# Designing a minibinder against a DUF4123 domain

The target is a DUF4123 domain-containing protein from Pseudomonadota, and the sequence shown may be just one domain of it.

Target sequence: MTNVSIEAFFLERQKQLTMQVHLYALVDGLLFADAASGSSPRRSHAAAALFDGTPDASLAEAGPWLFDWERASGSVRHSLSTMAGGSTGVSWLISAYPIESLADELRRRLDVRLPDGRTALLRFYDARIMADMVSLMELTQRMQFFVPTFDWLVEVNGKLKGVHPHA

Starting binder, 87 residues: MAWDLNLKGLNLDVDDDDVVYDYDFDDDEDGEERFRRVLIEVRRRQARGEYDDDGRRRVYRIRINGVEYTVFMSPYDPDLLILRDRR

Computed backbone of the complex, before any changes:
């Protein structure tokens, strides 16, 4: 658990890294709508619906959304800050990928095949469960899952915590 | 494309169907839209933690325009995973 803001964390990480990186927010679209007075997320150059291009595309409003924090509007930033201060939380990702490339990487991680052969939707976009999810993964799986990012943090009730294996 | 995941501590002993609906959705555009609306409401209840438990499965009771739907889901670890509908 840290007491530094995500913006302060990001500025420090940008100084430490030798390449341009971006700060993204990842949320459940239905929980975002709750924080935004019922307004669902909208697609834009700063916002991607992660169910697009997947079998769940028709459920995009009920799925994960990725926001480029640096390009997001003031109203989107306000809603995300409200979520981060609340019990549902926000996931923060730091990556060198532009939004469309990061979105594609995350889409590949949505569908999982379980040991008994069944498939499931992995709810990694729910900030509340990320620490528990990481504790259930083997080291190799954690490295593979987190490779598109330099940092992955969750902020719940205003408390920021890194969940990336090397963070 | 499904990613192979072998989570430690995941309980895999559930024998029941992954998802069961108590409503027979028609195979036309109206039935598909109705199913989508039901599924969105299920996802909303999941995200909010609003469901019942019958001792084996999570139970979602949804009312849309006067019509009731009951959806049963395996307790596989429904906070982490949503098991796919086999339809």
């Amino acid at each position: 658990m840290t007491n530094v803001s995500i913006e302060a964390f990001f500025l420090e990480r940008q100084k430490q890294l030798t390449m341009q990186v971006h700060l993204y927010a990842l949320v459940d679209g239905l929980l975002f709508a709750d924080a935004a007075s019922g307004s669902s997320p909208r697609r834009s150059h700063a916002a991607a619906a992660l169910f697009d291009g997947t079998p769940d595309a028709s459920l995009a409003e009920a799925g994960p959304w990725l926001f480029d924090w640096e390009r997001a509007s003031g109203s989107v930033r306000h809603s995300l800050s409200t979520m981060a201060g609340g019990s549902t939380g926000v996931s923060w990702l730091i990556s060198a990928y532009p939004i469309e490339s990061l979105a594609d990487e995350l889409r590949r991680r949505l569908d999982v095949r379980l040991p008994d052969g069944r498939t499931a939707l992995l709810r990694f976009y729910d900030a509340r469960i990320m620490a528990d999810m990481v504790s259930l993964m083997e080291l190799t799986q954690r490295m593979q899952f987190f490779v598109p990012t330099f940092d992955w943090l969750v902020e719940v009730n205003g408390k920021l915590k890194g969940v990336h294996p090397h963070a | 494309m499904a990613w192979d995941l072998n989570l430690k501590g995941l309980n895999l002993d559930v024998d029941d169907d992954d998802v069961v609906y108590d409503y027979d959705f028609d195979d036309d555009e109206d039935g598909e839209e109705r199913f989508r609306r039901v599924l969105i409401e299920v996802r909303r209840r999941q995200a909010r933690g609003e469901y019942d438990d019958d001792g084996r499965r999570r139970v979602y009771r949804i009312r849309i325009n006067g019509v009731e739907y009951t959806v049963f889901m395996s307790p596989y670890d429904p906070d982490l995973l949503i098991l796919r509908d086999r339809r």

The site on the target takes in the strands spanning Asp111 to Leu122, helix residues such as Leu31, Asp34 and Met133, and the loop from Pro55 to Ala62. All structures and binding outcomes here are computed, not measured. Each mutant is built on, and compared with, the best design so far, called the baseline.

## D79V and L80P

Q: Say what D79V and L80P together do to the predicted interaction with the target.

A: They tighten it greatly, and this mutant becomes the baseline. Both binder loop positions keep their backbone hydrogen bonds with target Arg123. Pro80 rests on target Met133 as Leu80 does, but gives up target Leu122. Proline may stiffen the loop leading into strand 4, and valine removes a charge, but neither substitution can be credited alone.

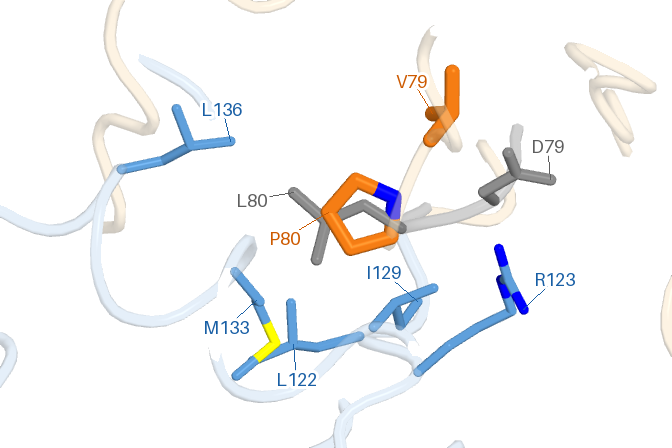
D79V and L80P near target Leu122, Arg123 and Met133, with old side chains gray, new ones orange and target residues blue. Dashes in these pictures mark polar contacts in a single prediction; the description keeps to bonds found in a majority of the models.

## L5Y

Q: Does L5Y impair predicted binding to the target?

A: Yes, severely, so the baseline stays. Leu5, in the binder's N-terminal loop, lies against target Val112, Leu122 and Gln141 and forms backbone hydrogen bonding with Arg113. Tyr5 trades Gln141 for Met137 and loses the backbone link, while binder Trp3, Asn6 and Leu7 also shed contacts. The ring is probably too bulky to let the loop lie flush.

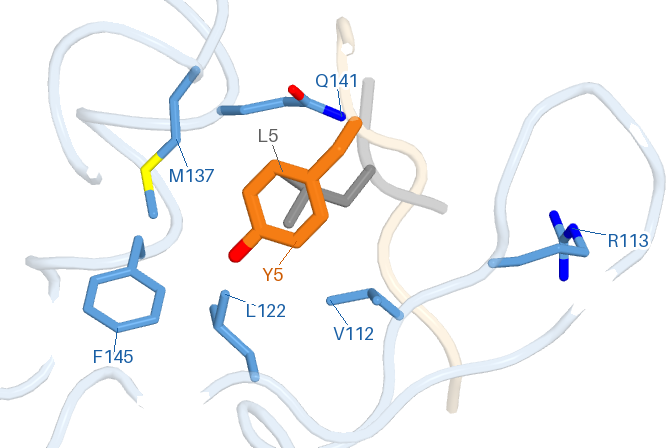
L5Y among target Val112, Arg113, Leu122, Met137 and Gln141.

## E32L and R48E

Q: What do E32L and R48E do to the modelled strength of the complex?

A: They weaken it sharply, and the pair is dropped. Both sit in binder helix 1, where Glu32 has no lasting target contact and Arg48 forms a salt bridge with target Asp34. The mutant cannot be placed reliably on the target. Reversing the charge at 48 is a plausible cause, though the pair does not isolate it.

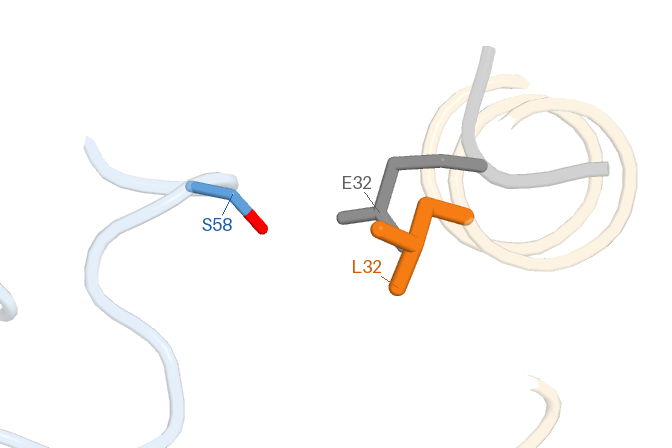
E32L near target Ser58, with the mutant laid onto the earlier design's pose.

## A2T and R43L

Q: Say what A2T and R43L do to the computed interaction.

A: They loosen it greatly, and the baseline stands. Binder Ala2 touches target Asp111 and Val112. Arg43, in binder helix 1, pairs with target Asp28 but also lies near the like-charged Arg123. No dependable arrangement emerges for the mutant, so contacts cannot show which substitution is responsible.

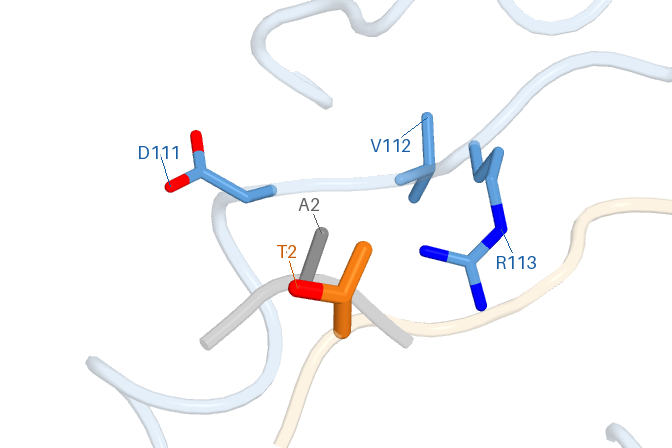
A2T beside target Asp111, Val112 and Arg113.

## Q46L

Q: Does Q46L impair the binding expected of this design?

A: No, it improves it, and this mutant is the new baseline. Like Gln46, Leu46 in binder helix 1 leans on target Arg123, and its backbone adds a hydrogen bond to target Arg128. An arginine has a hydrocarbon stem beneath its charged tip, and leucine may cover that stem better than glutamine does.

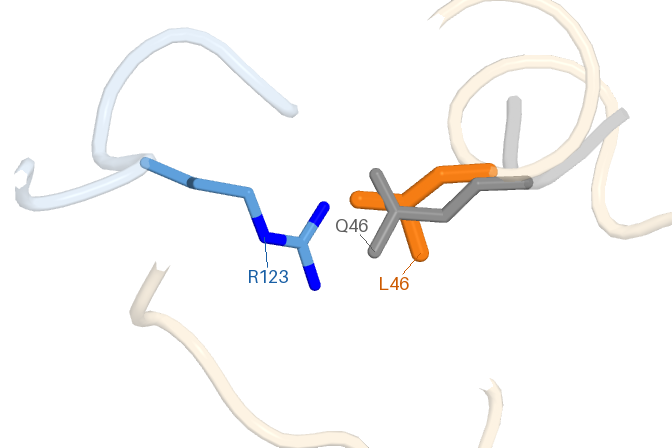
Q46L next to target Arg123.

## V19E

Q: What does V19E do to the predicted strength of the complex?

A: It weakens it and is not kept. Neither side chain at this binder loop position holds a target contact, so there is no direct explanation. The effect may be indirect: binder Lys8 loses its backbone bond with target Leu136, and binder Leu39 and Ile40 leave target Leu59.

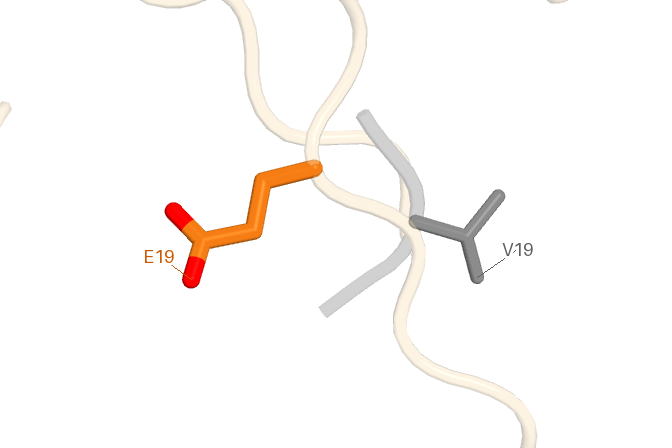
V19E, with the old binder laid onto the new pose and no target residue close enough to draw.

## L10K and R84Y

Q: Say what L10K and R84Y do to the modelled interaction.

A: They loosen it, leaving the baseline in place. Binder Lys10 keeps leucine's contact with target Leu136 and adds a salt bridge to Asp132. In binder strand 4, Tyr84 retains the backbone bonds with target Thr119 and hydrogen-bonds to Asp111, but Arg84's salt bridges to target Asp56 and Asp111 are gone. Losing a positive charge between these acids may outweigh the gain, although the substitutions are not separated.

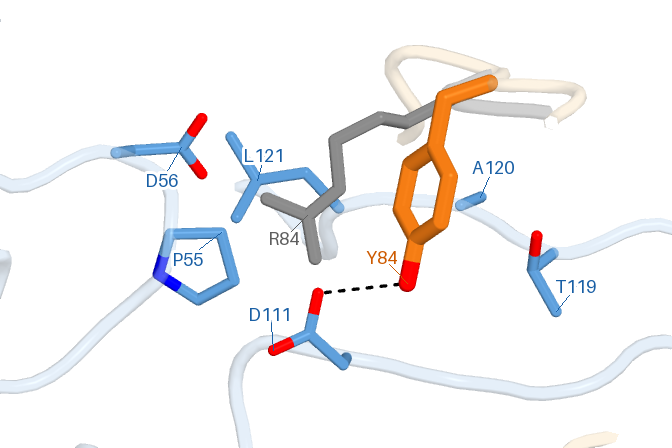
R84Y with target Asp56, Asp111, Thr119 and Ala120.

## L46F

Q: Does L46F impair computed binding?

A: Yes, badly, and Leu46 stays. The binder's leucine sits against target Arg123, with a backbone bond to Arg128, whereas Phe46 only grazes Arg123, Asp126 and Arg128. Being hydrophobic is apparently not enough here, and a flat, rigid ring may be the wrong shape.

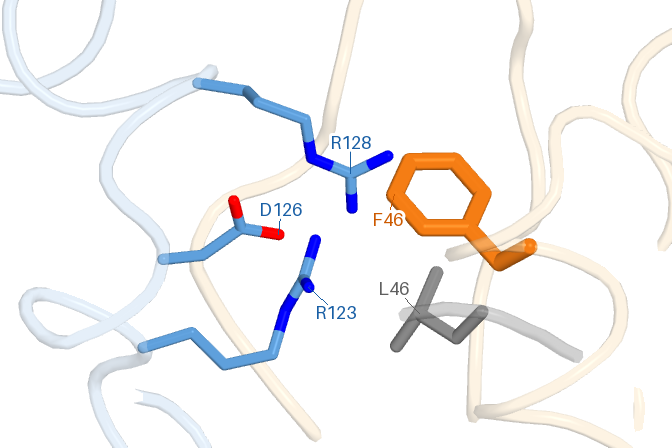
L46F near target Arg123, Asp126 and Arg128.

## R45K

Q: What does R45K do to the expected strength of the complex?

A: Nothing notable, and the baseline keeps Arg45. Neither residue at this position in binder helix 1 stays in contact with the target, and the positive charge is preserved, which fits the lack of effect.

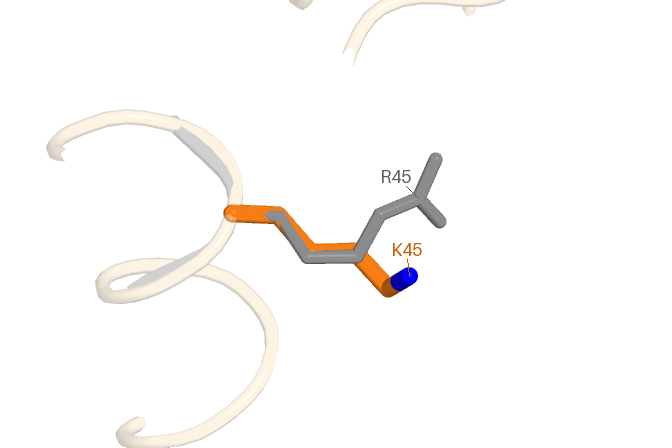
R45K, with no target residue near enough to be shown.

## I82M

Q: Say what I82M does to the predicted interaction.

A: It loosens it considerably and is discarded. Ile82, in binder strand 4, pairs its backbone with target Leu121 and nestles against both Leu121 and Arg123. Met82 keeps the Leu121 contacts but loses Arg123, and binder Asp85 comes away from target Arg118 and the Thr119 backbone. Isoleucine branches close to the backbone and favors strands, so it may brace this edge better than flexible methionine.

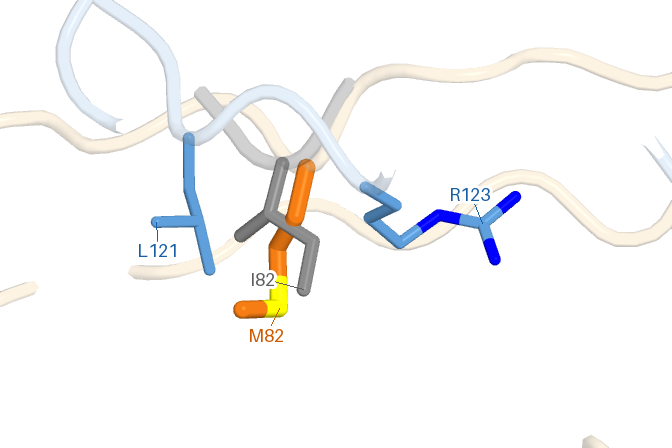
I82M beside target Leu121 and Arg123.

## L5I and D85H

Q: Do L5I and D85H impair modelled binding?

A: No; binding is left about as it is, and the baseline does not change. Binder Ile5 keeps target Val112, Met137 and the Arg113 backbone bond, giving up Leu122 and Gln141. In binder strand 4, Asp85 touches target Arg118 and hydrogen-bonds to Thr119, while His85 merely brushes Thr119. New contacts from binder Trp3 and Asn6 may offset these losses.

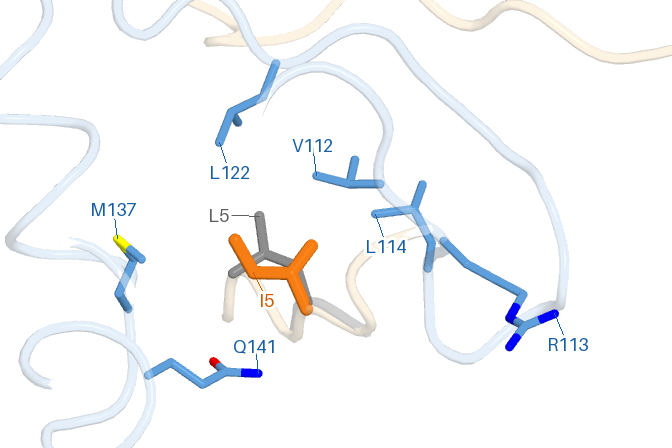
L5I among target Val112, Arg113, Leu122, Met137 and Gln141.

## L81R

Q: What does L81R do to the computed strength of the complex?

A: It weakens it drastically, so Leu81 remains. This residue in binder strand 4 fits against target Leu114, Ala120 and Leu122. With arginine there, the model finds no convincing way to dock the binder, probably because a long, charged side chain is poorly accommodated on that nonpolar patch.

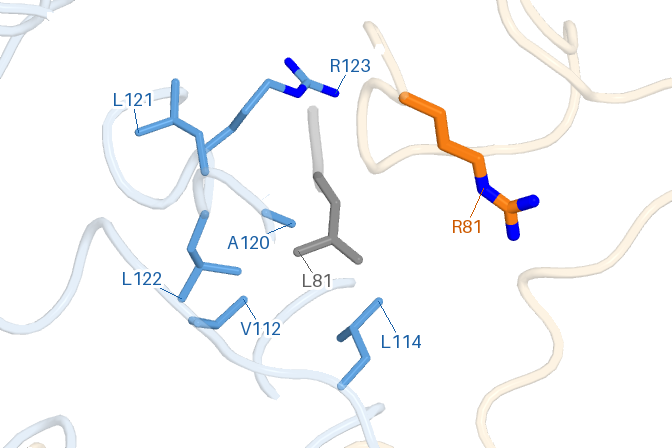
L81R near target Leu114, Ala120 and Leu122, with the mutant superposed on the earlier design's pose.

## R43L

Q: Say what R43L alone does to the predicted interaction.

A: It tightens it, and this mutant becomes the baseline. Binder Arg43 here touches target Leu30 and hydrogen-bonds to the Ala62 backbone; Leu43 simply rests on Ala62. Binder Arg36 and Ile40 gain contacts with target Glu61, and binder Tyr69 with target Leu59, suggesting that the smaller side chain lets the binder settle against this loop. The earlier loss with A2T could reflect Thr2, but that baseline also lacks Leu46, so the cause remains open.

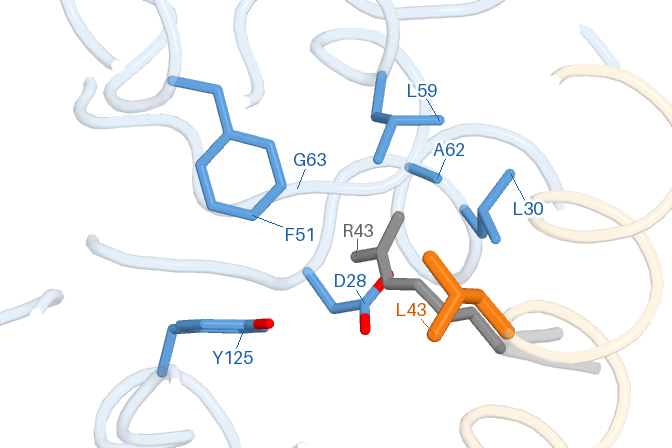
R43L with target Asp28, Leu30, Leu59 and Ala62.

## L81E

Q: Does L81E impair predicted binding?

A: Yes, greatly, and it is rejected. Binder Glu81 abandons leucine's seat on target Leu114, Ala120 and Leu122 and only skims Leu121 and Arg123. The binder's N-terminal loop also loses contacts with target Val112 and Arg113. Since both charges fare poorly at 81, the patch seems to need a nonpolar partner.

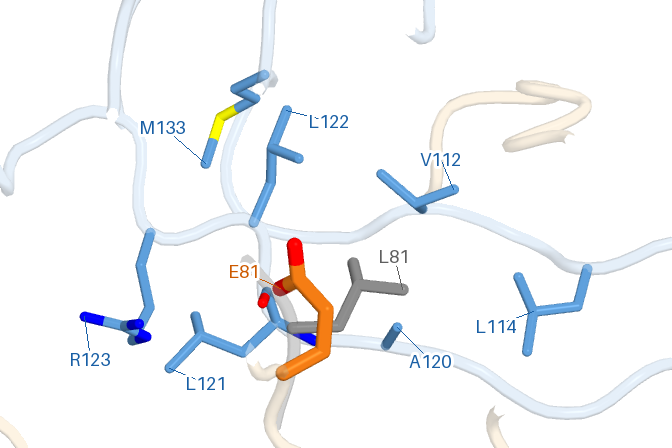
L81E near target Leu114, Ala120, Leu121, Leu122 and Arg123.

## R48E

Q: What does R48E alone do to the modelled strength of the complex?

A: It weakens it, and the baseline keeps Arg48. The binder's salt bridge with target Asp34 gives way to neighboring negative charges, which likely repel. This may also account for part of the earlier loss alongside E32L.

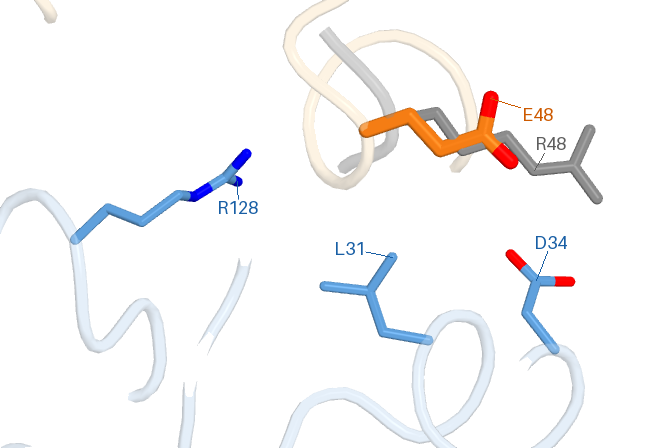
R48E with target Leu31, Asp34 and Arg128.

## L46E

Q: Say what L46E does to the expected interaction.

A: It loosens it and is not carried forward. Binder Glu46 replaces leucine's packing against target Arg123 with a salt bridge, but also lies near the negative target Asp126, and binder Leu43 slips off target Ala62. With glutamine, phenylalanine and glutamate all behind leucine, a moderately sized aliphatic side chain appears to fit best.

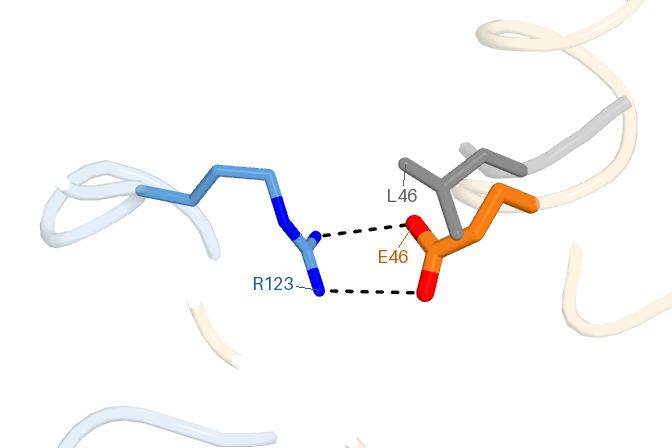
L46E beside target Arg123.

## M1L and A47E

Q: Do M1L and A47E impair computed binding?

A: Yes, heavily, so neither is adopted. Binder residue 1 hardly reaches the target in either form. Ala47, in binder helix 1, sits on target Leu31 with a backbone bond to Arg128. Glu47 keeps both and adds salt bridges to target Arg123 and Arg128, yet comes close to the acidic Asp28 and Asp126. Crowding and repulsion there are the likelier cause, though A47E is not tested alone.

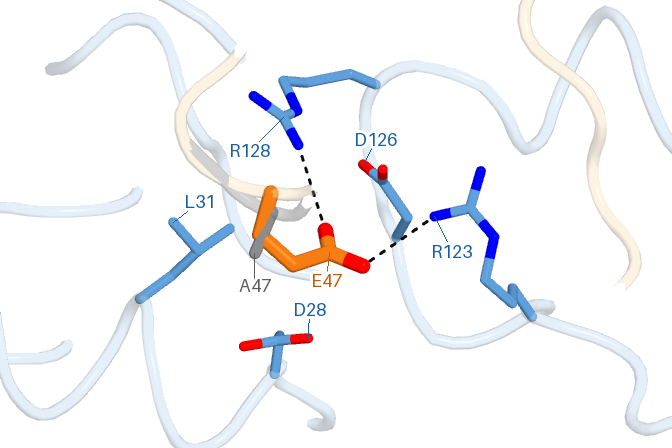
A47E among target Asp28, Leu31, Arg123, Asp126 and Arg128.

## L5I and L10V

Q: What do L5I and L10V do to the predicted strength of the complex?

A: Nothing notable; the baseline is retained. Binder Ile5 again holds target Val112, Met137 and the Arg113 backbone while releasing Leu122 and Gln141. Binder Leu10 has no persistent contact in this baseline, and Val10 only just reaches target Leu136. Position 5 seems to tolerate a leucine-sized aliphatic residue, unlike the larger tyrosine.

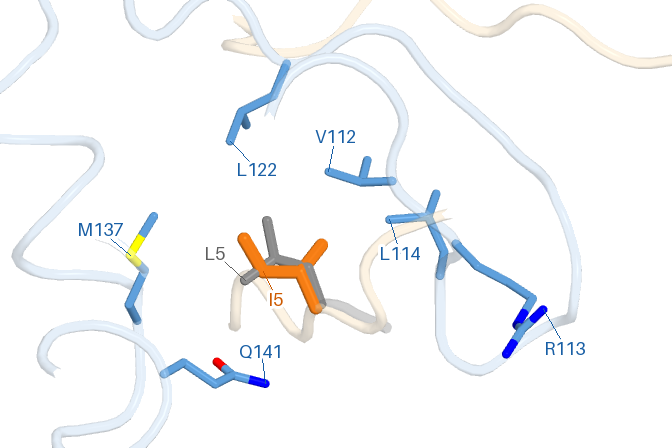
L5I with target Val112, Arg113, Leu122 and Met137.

## The resulting design

The best design overall carries R43L, Q46L, D79V and L80P. It is predicted to bind far better than the starting binder, and its interface is modelled with confidence.

Final sequence: MAWDLNLKGLNLDVDDDDVVYDYDFDDDEDGEERFRRVLIEVLRRLARGEYDDDGRRRVYRIRINGVEYTVFMSPYDPVPLILRDRR

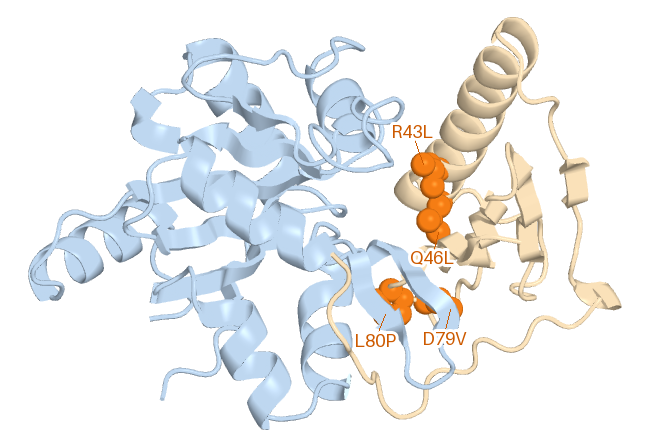
The whole final complex, with the target pale blue, the binder pale orange and side chains that differ from the start as orange spheres.

## What this target wants from a binder

The predictions favor a binder whose backbone pairs with the target's strands, through Trp3 and Leu5 at target Asp111 and Arg113, and through residues 79 to 84 along target Thr119 to Arg123. Aliphatic side chains support that pairing: leucine or isoleucine at binder position 5, leucine at 81 on target Leu114, Ala120 and Leu122, and isoleucine at 82. Val79 and Pro80 are favored as a pair.

In binder helix 1, the predictions favor leucine at 43 against target Ala62, leucine at 46 against target Arg123, and probably a small residue at 47. Positive charge suits binder position 48, facing target Asp34, and probably 84, facing target Asp56 and Asp111.

They disfavor a charge at binder position 81, the aromatic rings tried at 5 and 46, methionine at 82, and glutamate at 19, 46, 48 and probably 47. A new salt bridge does not guarantee a predicted gain when it displaces packing or brings like charges together.